# Designing an antibody Fv against a Prevotella DUF3127 protein

The target is a DUF3127 domain-containing protein from unclassified Prevotella.

Target sequence: MDNLKVKKIMPLQTGVSERGEWKSREVILEEIDERIQYPNQYLVRFTADRVNLVDSIKEGDTVSCHWSSRVREYRTKDGREMAAQELNGWGVKKENV

Starting Fv, with heavy (HC) and light (LC) chains each numbered sequentially: VH: EVQLQQSGPELVKPGASVKMSCKASGYDFIKYFMHWVKQKPGQGLEWIGYILPGPDNTKYNEKFKGKATLTSDKSSSTAYMELSSLTSEDSAVYYCARESYLDYWGQGTLVTVSA VL: DIVMTQSPATLSVTPGDRVSLSCRASQSIYTDLHWYRQKSHESPRLLIKYASILESGIPSRFSGSGSGSDFTLSINSVEPEDVGVYYCQNTGTSTLTFGSGTKLEIK

Predicted structure:
């Protein structure tokens, strides 16, 4: 998807699991349309070595971004079935226009 | 089955340029990094850079800026590397490899720079 | 750039030996470290990704451990086919770097 504004780059998240240390970073992207009060927004998560792609962008940039869209199903602690939309980023690039 | 097929060996003169290819098959070419790696005879591995063909991102090892140029053709699922201003230091095998953890490698392209 | 230090440079062993190869990063790279084996006249082959995940088709005698800056590749019973040079590789930063390699030889 092209012509997206970088609204916010979330803090780097790190932790330790049984597999070892991990990292991820989320980016809030927004469609650019001055005619629309509430343009569509996307929360794109970059993990592992793809976190490094986020170093090439900053808040306010116009970017193109590519993701794989997945749905994660899970149960809450009180037993309800839930689903979350996940956008797993595999590419992002600053646009020069 | 994922395959990376590289172009054949090159014998070139100092000061010339060479362009080699890496044809990918068996996966979605535009979603995955294509890395290039240099190996001089009897020596270790040296990362040159990558291209991400979908968004057309490139990143170069600083040592290879101005030496290597990475491009791709999405319609043929082919990545290219051009080496310019060749010297004897450029004589090596050049590999393409998929993704940052390099799960699939091409067979290598031998470049020999000889007067 | 992150410097990847591999040791030993050469390891001479007998088939059936348990061996460990060391790789150290000059700063934390989390688990963004991968191991390759290169046999003579062949392309490198991925063995272990993300420090500890065995690549499909790689024998279970290979294992990887570590996180942060200290990593180990283990072969619990070396076979003659394991002869080659082993490389570790950093992907924890925007610049990818390889170790200088450990040559594994059979006596």
């Amino acid at each position: 998807m092209d012509n997206l504004k970088v609204k916010k780059i979330m803090p780097l998240q790190t932790g330790v699991s049984e597999r070892g240390e991990w990292k991820s970073r989320e980016v809030i992207l927004e469609e650019i349309d001055e005619r629309i009060q509430y343009p569509n927004q996307y929360l794109v998560r970059f993990t592992a070595d793809r976190v490094n792609l986020v170093d090439s962008i900053k808040e306010g940039d116009t970017v193109s971004c590519h993701w794989s869209s997945r749905v994660r199903e899970y149960r809450t602690k009180d037993g309800r079935e839930m689903a979350a939309q996940e956008l797993n980023g595999w590419g992002v690039k600053k646009e020069n226009v | 089955e994922v395959q990376l097929q590289q172009s054949g060996p090159e014998l070139v003169k100092p000061g010339a340029s060479v362009k080699m290819s890496c044809k990918a098959s068996g996966y979605d070419f535009i979603k995955y990094f294509m890395h290039w790696v240099k190996q001089k005879p009897g020596q270790g591995l040296e990362w040159i850079g990558y291209i991400l063909p979908g968004p057309d991102n490139t990143k170069y090892n600083e040592k290879f800026k101005g030496k290597a140029t990475l491009t791709s053709d999405k319609s043929s699922s082919t990545a290219y590397m051009e080496l310019s201003s060749l010297t004897s230091e450029d004589s090596a095998v050049y590999y393409c490899a998929r993704e940052s953890y390099l799960d699939y490698w091409g067979q290598g392209t031998l470049v020999t720079v000889s007067a | 750039d992150i410097v990847m230090t591999q040791s030993p440079a050469t390891l001479s062993v007998t088939p059936g030996d348990r061996v460990s190869l060391s790789c150290r990063a000059s700063q934390s790279i989390y688990t963004d470290l991968h191991w390759y084996r290169q046999k003579s006249h062949e392309s490198p082959r991925l063995l272990i990704k993300y420090a500890s995940i065995l690549e499909s088709g790689i024998p279970s005698r290979f294992s990887g451990s570590g996180s942060g800056s200290d990593f180990t590749l283990s072969i619990n019973s070396v076979e003659p086919e394991d002869v080659g040079v082993y490389y570790c590789q950093n992907t924890g930063t925007s610049t990818l770097t390889f170790g200088s390699g450990t040559k594994l030889e059979i006596k």

All structures, and every verdict on how a change affects binding, are computed rather than measured.

1. The first variant combines HC P55A with LC Y30R+T31N+S94G. Initially HC Pro55 rests against target His66, LC Tyr30 lies on target Thr14, LC Thr31 hydrogen-bonds to the backbone of target Glu21, and LC Ser94 grazes target Asn52. Relative to the start, predicted binding improves, and this variant becomes the parent. LC Arg30 keeps the Thr14 contact while adding a salt bridge to target Glu21 and a hydrogen bond to the backbone of target Trp22. LC Asn31 preserves the backbone bond, LC Ser67 also bonds to Glu21, and HC Ala55 and LC Gly94 make only light contact. The new charge pair is a plausible cause, though no change is tested alone.

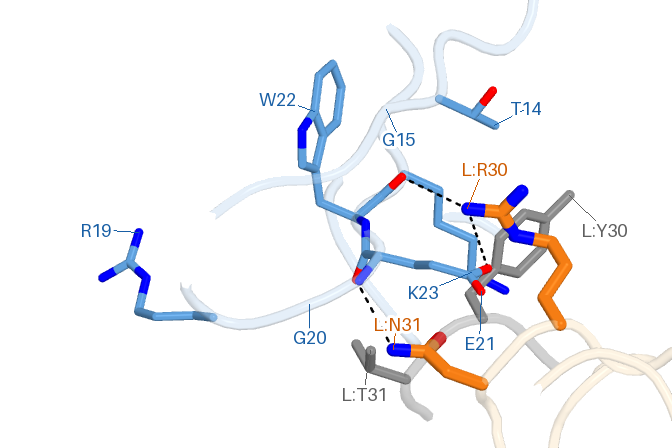
LC Y30R+T31N near target Thr14, Glu21 and Trp22, with old side chains gray, new ones orange and target residues blue. These views use one predicted model apiece and draw its polar contacts as dashes; the discussion ignores those that don't recur across predictions.

2. Next is LC N31S+G94R, where Asn31 bonds to the backbone of target Glu21 and Gly94 brushes target Asn52. Introducing the pair sharply lowers predicted affinity. LC Ser31 still bonds to Glu21, though not to its backbone, and LC Arg94 finds no steady partner. LC Ser67 loses its Glu21 bond, and HC Ser100 its packing against target Asp49. These losses may contribute, but neither change can be singled out.

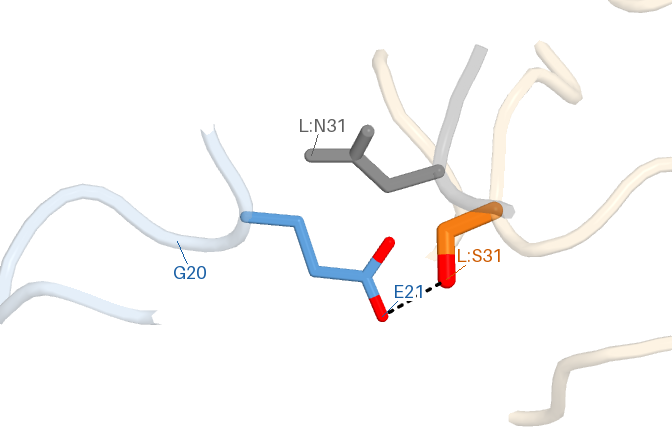
LC N31S beside target Gly20 and Glu21.

3. LC D32L replaces a CDR-L1 aspartate that forms a salt bridge with target Lys23 while sitting near the like charge of target Asp49. The change appears to impair modelled binding severely. No reliable bound structure emerges, but the salt bridge is probably worth more than any relief from repulsion, and leucine is a poor neighbor for two charged groups.

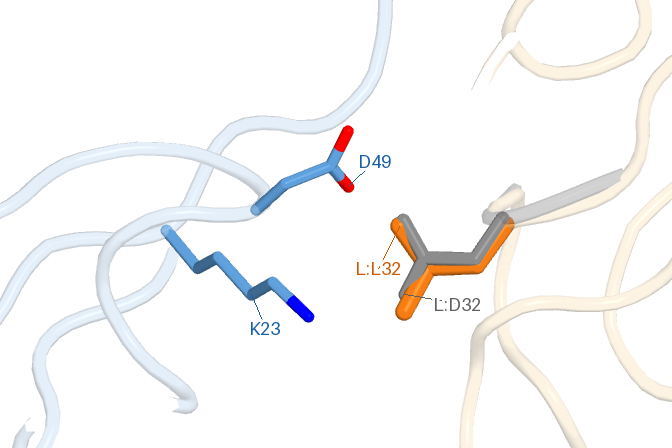
LC D32L laid onto the parent's pose, with target Lys23 and Asp49.

4. LC N31A+T93I swaps two polar residues for nonpolar ones: Asn31, bonded to the backbone of target Glu21, and Thr93, at the fringe of target Asn52. The computed verdict is strongly unfavorable. LC Ala31 still lies against Glu21 but makes no hydrogen bond, LC Ile93 has no lasting contact, and HC Ser100 stops packing against target Asp49. The missing bond may be part of the cost.

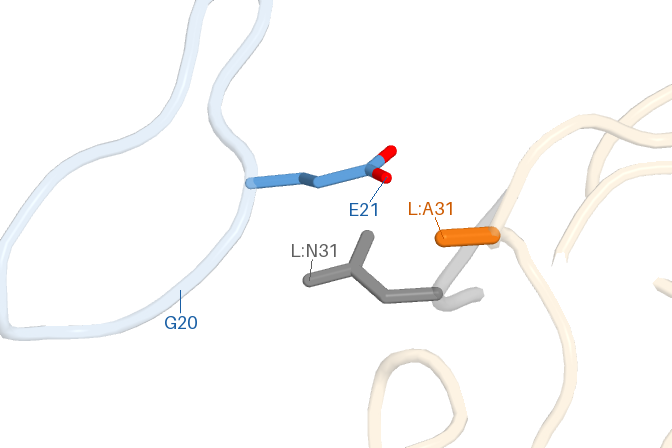
LC N31A beside target Gly20 and Glu21.

5. HC A55R alters a CDR-H2 alanine in light contact with target His66, Trp90, Gly91 and Lys93. Relative to the parent, predicted binding deteriorates greatly, and the Fv cannot be placed with confidence. One possible reason is that a positive charge is unwelcome so near target Lys93.

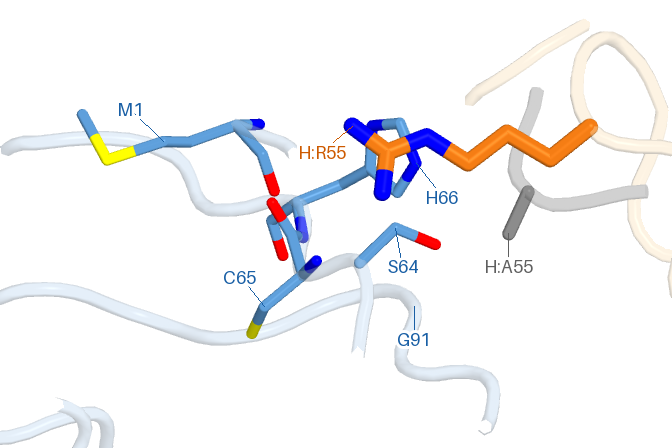
HC A55R laid onto the parent's pose, near target Ser64, His66 and Gly91.

6. In HC Y101F + LC I53L, the original tyrosine skims target Asp49 and the isoleucine skims target Arg19. Making both changes keeps predicted affinity about level, so the parent stays. HC Phe101 remains marginal, while LC Leu53 settles against Arg19. The tyrosine hydroxyl seems dispensable, and the added packing brings no evident net gain.

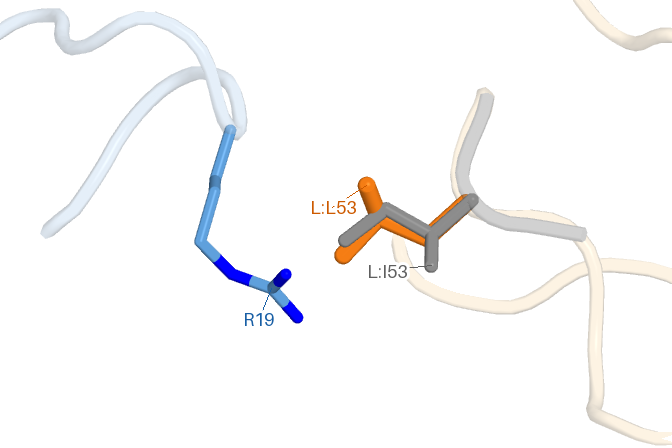
LC I53L beside target Arg19.

7. HC F33L+D56G+N57K + LC T93V spans three loops. HC Phe33 presses on target Arg50 and Leu53, HC Asp56 makes a backbone hydrogen bond to target Lys93, and HC Asn57 bonds to the backbone of target Val92 while leaning on Lys93. LC Thr93 grazes target Asn52. The set appears to weaken modelled binding drastically, leaving no trustworthy pose. Lost aromatic packing, a more flexible CDR-H2 and a lysine beside target Lys93 are all possible causes.

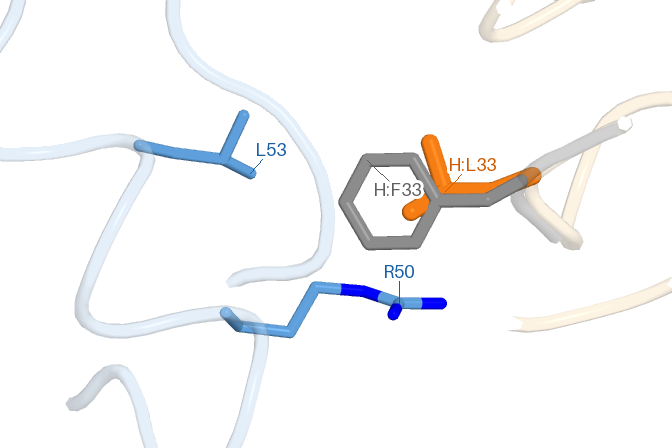
HC F33L laid onto the parent's pose, with target Arg50 and Leu53.

8. HC A55M+N57L + LC N31S+G94S revisits familiar sites. HC Ala55 sits loosely by target His66, HC Asn57 and LC Asn31 bond to the target backbone at Val92 and Glu21 respectively, and LC Gly94 brushes target Asn52. The predicted verdict is neutral, and the parent is kept. HC Met55 spreads over target Ser64, His66 and Gly91 through Lys93, making a backbone bond to Lys93 as HC Asp56 loses its own. LC Ser31 bonds to Glu21 and LC Ile53 meets target Arg19, while HC Leu57 and LC Ser94 touch little or nothing. Gains and losses may cancel. Since methionine fits at HC 55, length alone probably does not explain the arginine result.

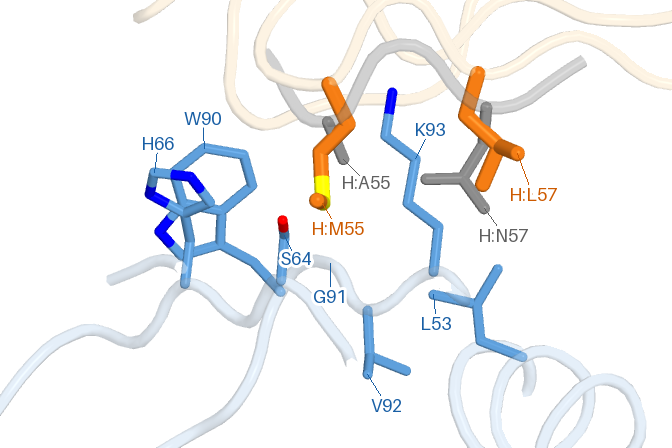
HC A55M+N57L among target Leu53, His66, Val92 and Lys93.

9. HC Y50H changes a CDR-H2 tyrosine that only just reaches target Leu53. Compared with the parent, computed binding deteriorates steeply. HC His50 makes no steady contact, but so small a loss hardly explains the result. The tyrosine may help support the surrounding loops.

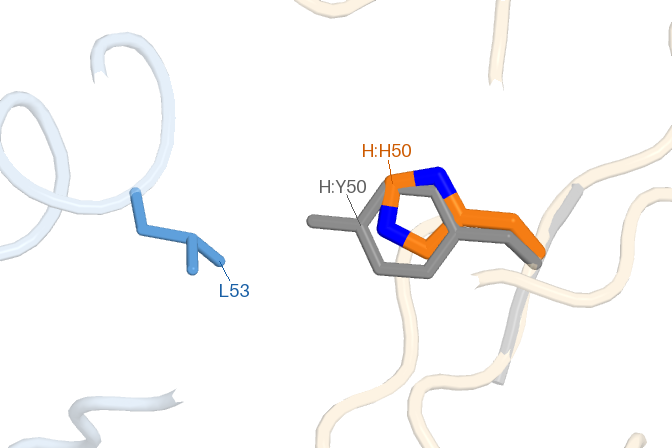
HC Y50H near target Leu53.

10. Next comes HC I30M+G54Y+D56Q + LC Y50F. HC Ile30 lies on target Trp90, HC Gly54 grazes target His66 and Trp90, HC Asp56 has its backbone bond to target Lys93, and LC Tyr50 hydrogen-bonds to target Asp49. Introducing these changes greatly lowers expected affinity. HC Tyr54 bonds to His66 and packs broadly from Trp90 to Lys93, with some further contacts appearing elsewhere. However, HC Met30 loosens from Trp90, HC Gln56 and LC Phe50 disengage, and LC Ser67 loses target Glu21. The new contacts apparently cannot make up for those surrendered.

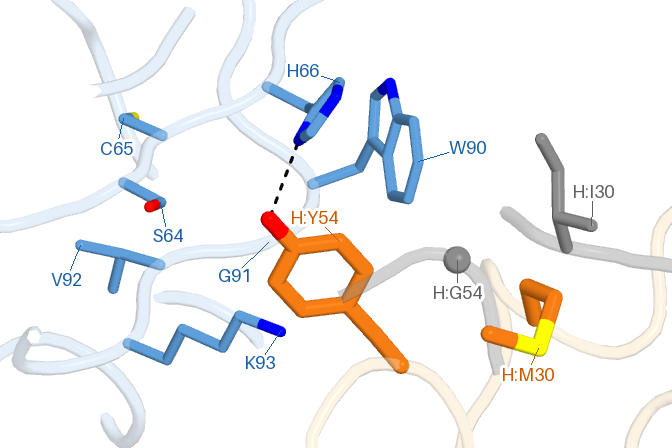
HC G54Y+I30M around target His66, Trp90 and Lys93.

11. HC N57A + LC G94E replaces the asparagine bonded to the backbone of target Val92 and the glycine beside target Asn52. The pair appears to impair predicted binding badly. HC Ala57 retains only packing against target Lys93, and LC Glu94 lands near target Asp55. Repulsion between those acids may compound the loss of the hydrogen bond.

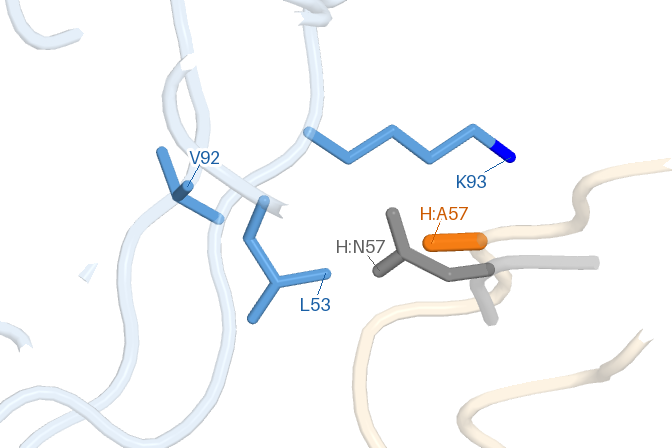
HC N57A with target Leu53, Val92 and Lys93.

12. HC G54L+N57S enlarges the glycine near target His66 and Trp90 and shortens the asparagine that reaches target Val92. Here the computed verdict is heavily unfavorable, with no dependable pose to inspect. Both variants with a bulky residue at HC 54 fare poorly, suggesting that the loop prefers glycine, although each carries other changes.

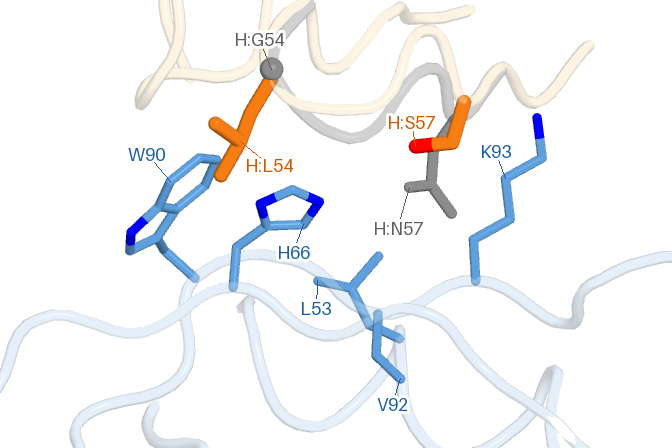
HC G54L+N57S laid onto the parent's pose, with target His66, Trp90 and Val92.

13. In HC N57L + LC G92Y, the asparagine contacts target Val92 and Lys93, while the CDR-L3 glycine has no steady partner. Relative to the parent, predicted binding improves, and both changes are carried forward. HC Leu57 rests on Lys93 without the Val92 bond, so that bond is not essential. LC Tyr92 lightly touches target Lys23 and Asn52. Extra surface coverage may help, but these modest contacts do not clearly explain the gain.

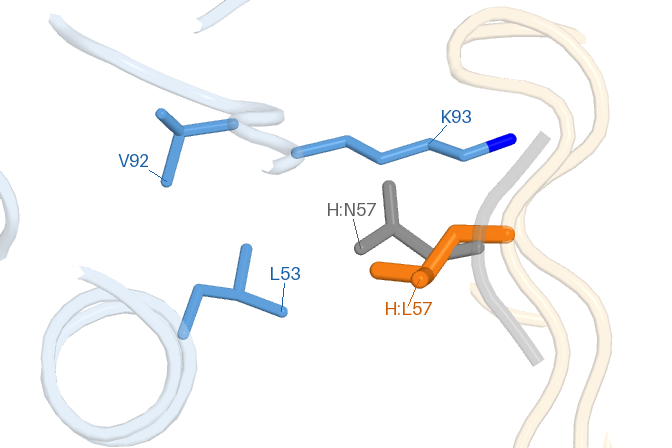
HC N57L with target Leu53, Val92 and Lys93.

14. HC L52R+Y101E puts charges in place of Leu52, which skims target Leu53, Trp90 and Gly91, and Tyr101, which skims target Asp49. Introducing them lowers predicted affinity dramatically, and the bound arrangement becomes uncertain. Arginine would face a largely nonpolar patch and glutamate another acid, so either could be responsible.

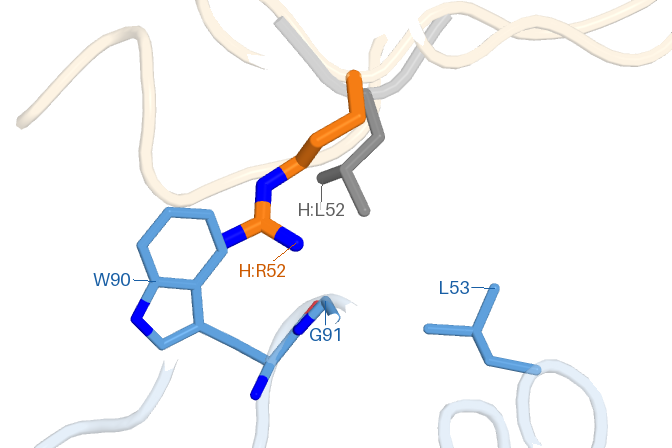
HC L52R laid onto the parent's pose, with target Leu53, Trp90 and Gly91.

15. LC T95L changes a CDR-L3 threonine with no stable target contact. It appears to have essentially no effect on modelled binding and is not kept. The leucine makes no stable contact either, which probably explains the indifference.

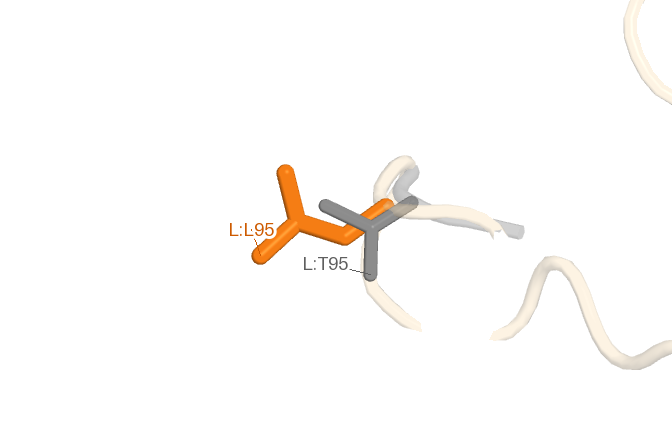
LC T95L, with no target residue close enough to draw.

16. LC N31S+Y92V replaces the asparagine on target Glu21 and the tyrosine bordering target Lys23 and Asn52. For this pair, the predicted verdict is unfavorable. LC Ser31 remains hydrogen-bonded to Glu21, while LC Val92 reaches only Asn52. Losing the ring may matter, but serine at LC 31 is never tested alone and could share the blame.

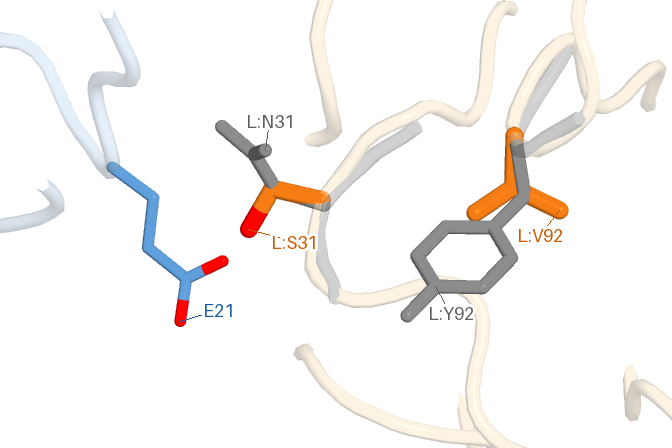
LC N31S+Y92V, with target Glu21.

17. HC L52I moves a branch in the side chain that loosely meets target Leu53, Trp90 and Gly91. Against the parent, computed binding improves, making this the new parent. HC Ile52 now fits against Leu53 and Trp90. HC Ala55 gains packing with target His66 and a backbone bond to target Lys93, and LC Tyr92 gains a backbone bond to target Asn52. With size and charge unchanged, better shape matching is the likely reason.

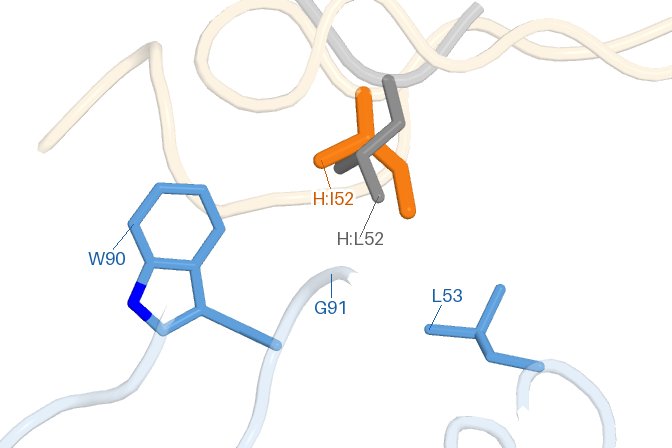
HC L52I with target Leu53, Trp90 and Gly91.

18. HC D56E lengthens the aspartate that makes a backbone hydrogen bond to target Lys93. Introducing it leaves predicted affinity about the same, and the parent stands. HC Glu56 makes the same bond, as might be expected when the charge is preserved and the contact runs through the backbone.

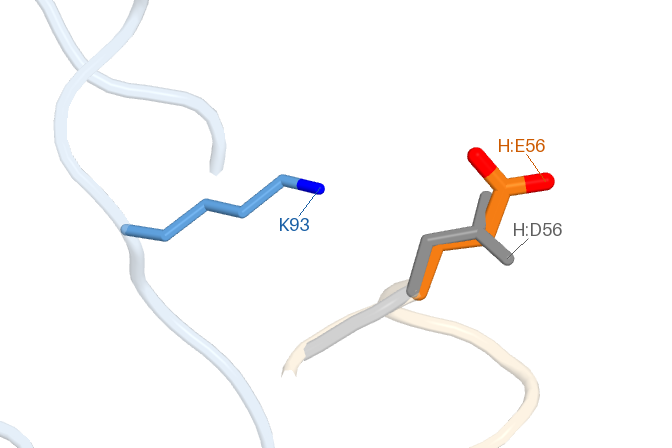
HC D56E beside target Lys93.

The best design is variant 17, which carries HC L52I+P55A+N57L and LC Y30R+T31N+G92Y+S94G. It is predicted to bind far better than the start, with a confidently modelled interface.

Final sequence: VH: EVQLQQSGPELVKPGASVKMSCKASGYDFIKYFMHWVKQKPGQGLEWIGYIIPGADLTKYNEKFKGKATLTSDKSSSTAYMELSSLTSEDSAVYYCARESYLDYWGQGTLVTVSA VL: DIVMTQSPATLSVTPGDRVSLSCRASQSIRNDLHWYRQKSHESPRLLIKYASILESGIPSRFSGSGSGSDFTLSINSVEPEDVGVYYCQNTYTGTLTFGSGTKLEIK

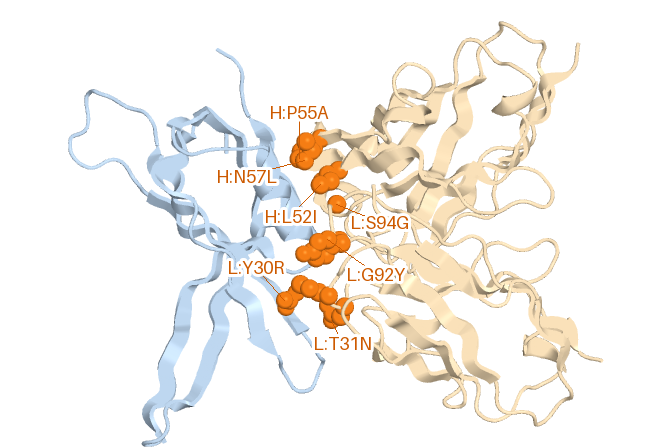
The final complex, with the target pale blue, the binder pale orange and side chains that differ from the start as orange spheres.

The predictions favor a binder that meets target Leu53 and Trp90 with well-fitted nonpolar side chains: HC Ile30, Phe33 and Ile52, the last being the only gain traced to a single change. Nearby, they favor keeping HC Tyr50 and Gly54, with uncharged residues at HC 55 and 57 against target His66 and Lys93. Either acid serves at HC 56.

On the polar side, they favor complementary charges: LC Arg30 with target Glu21, LC Asp32 with target Lys23, and HC Glu99, never varied here, with target Arg50. Hydrogen bonds surround these pairs, from LC Asn31 and Ser67 to target Glu21, LC Tyr50 and Thr91 to target Asp49, and LC Tyr92 to target Asn52.

The clearest changes to avoid are leucine at LC 32, histidine at HC 50 and arginine at HC 55, each predicted to be very costly alone. Combined changes also caution, less directly, against bulk at HC 54 and new charges at HC 52, HC 57, HC 101 or LC 94.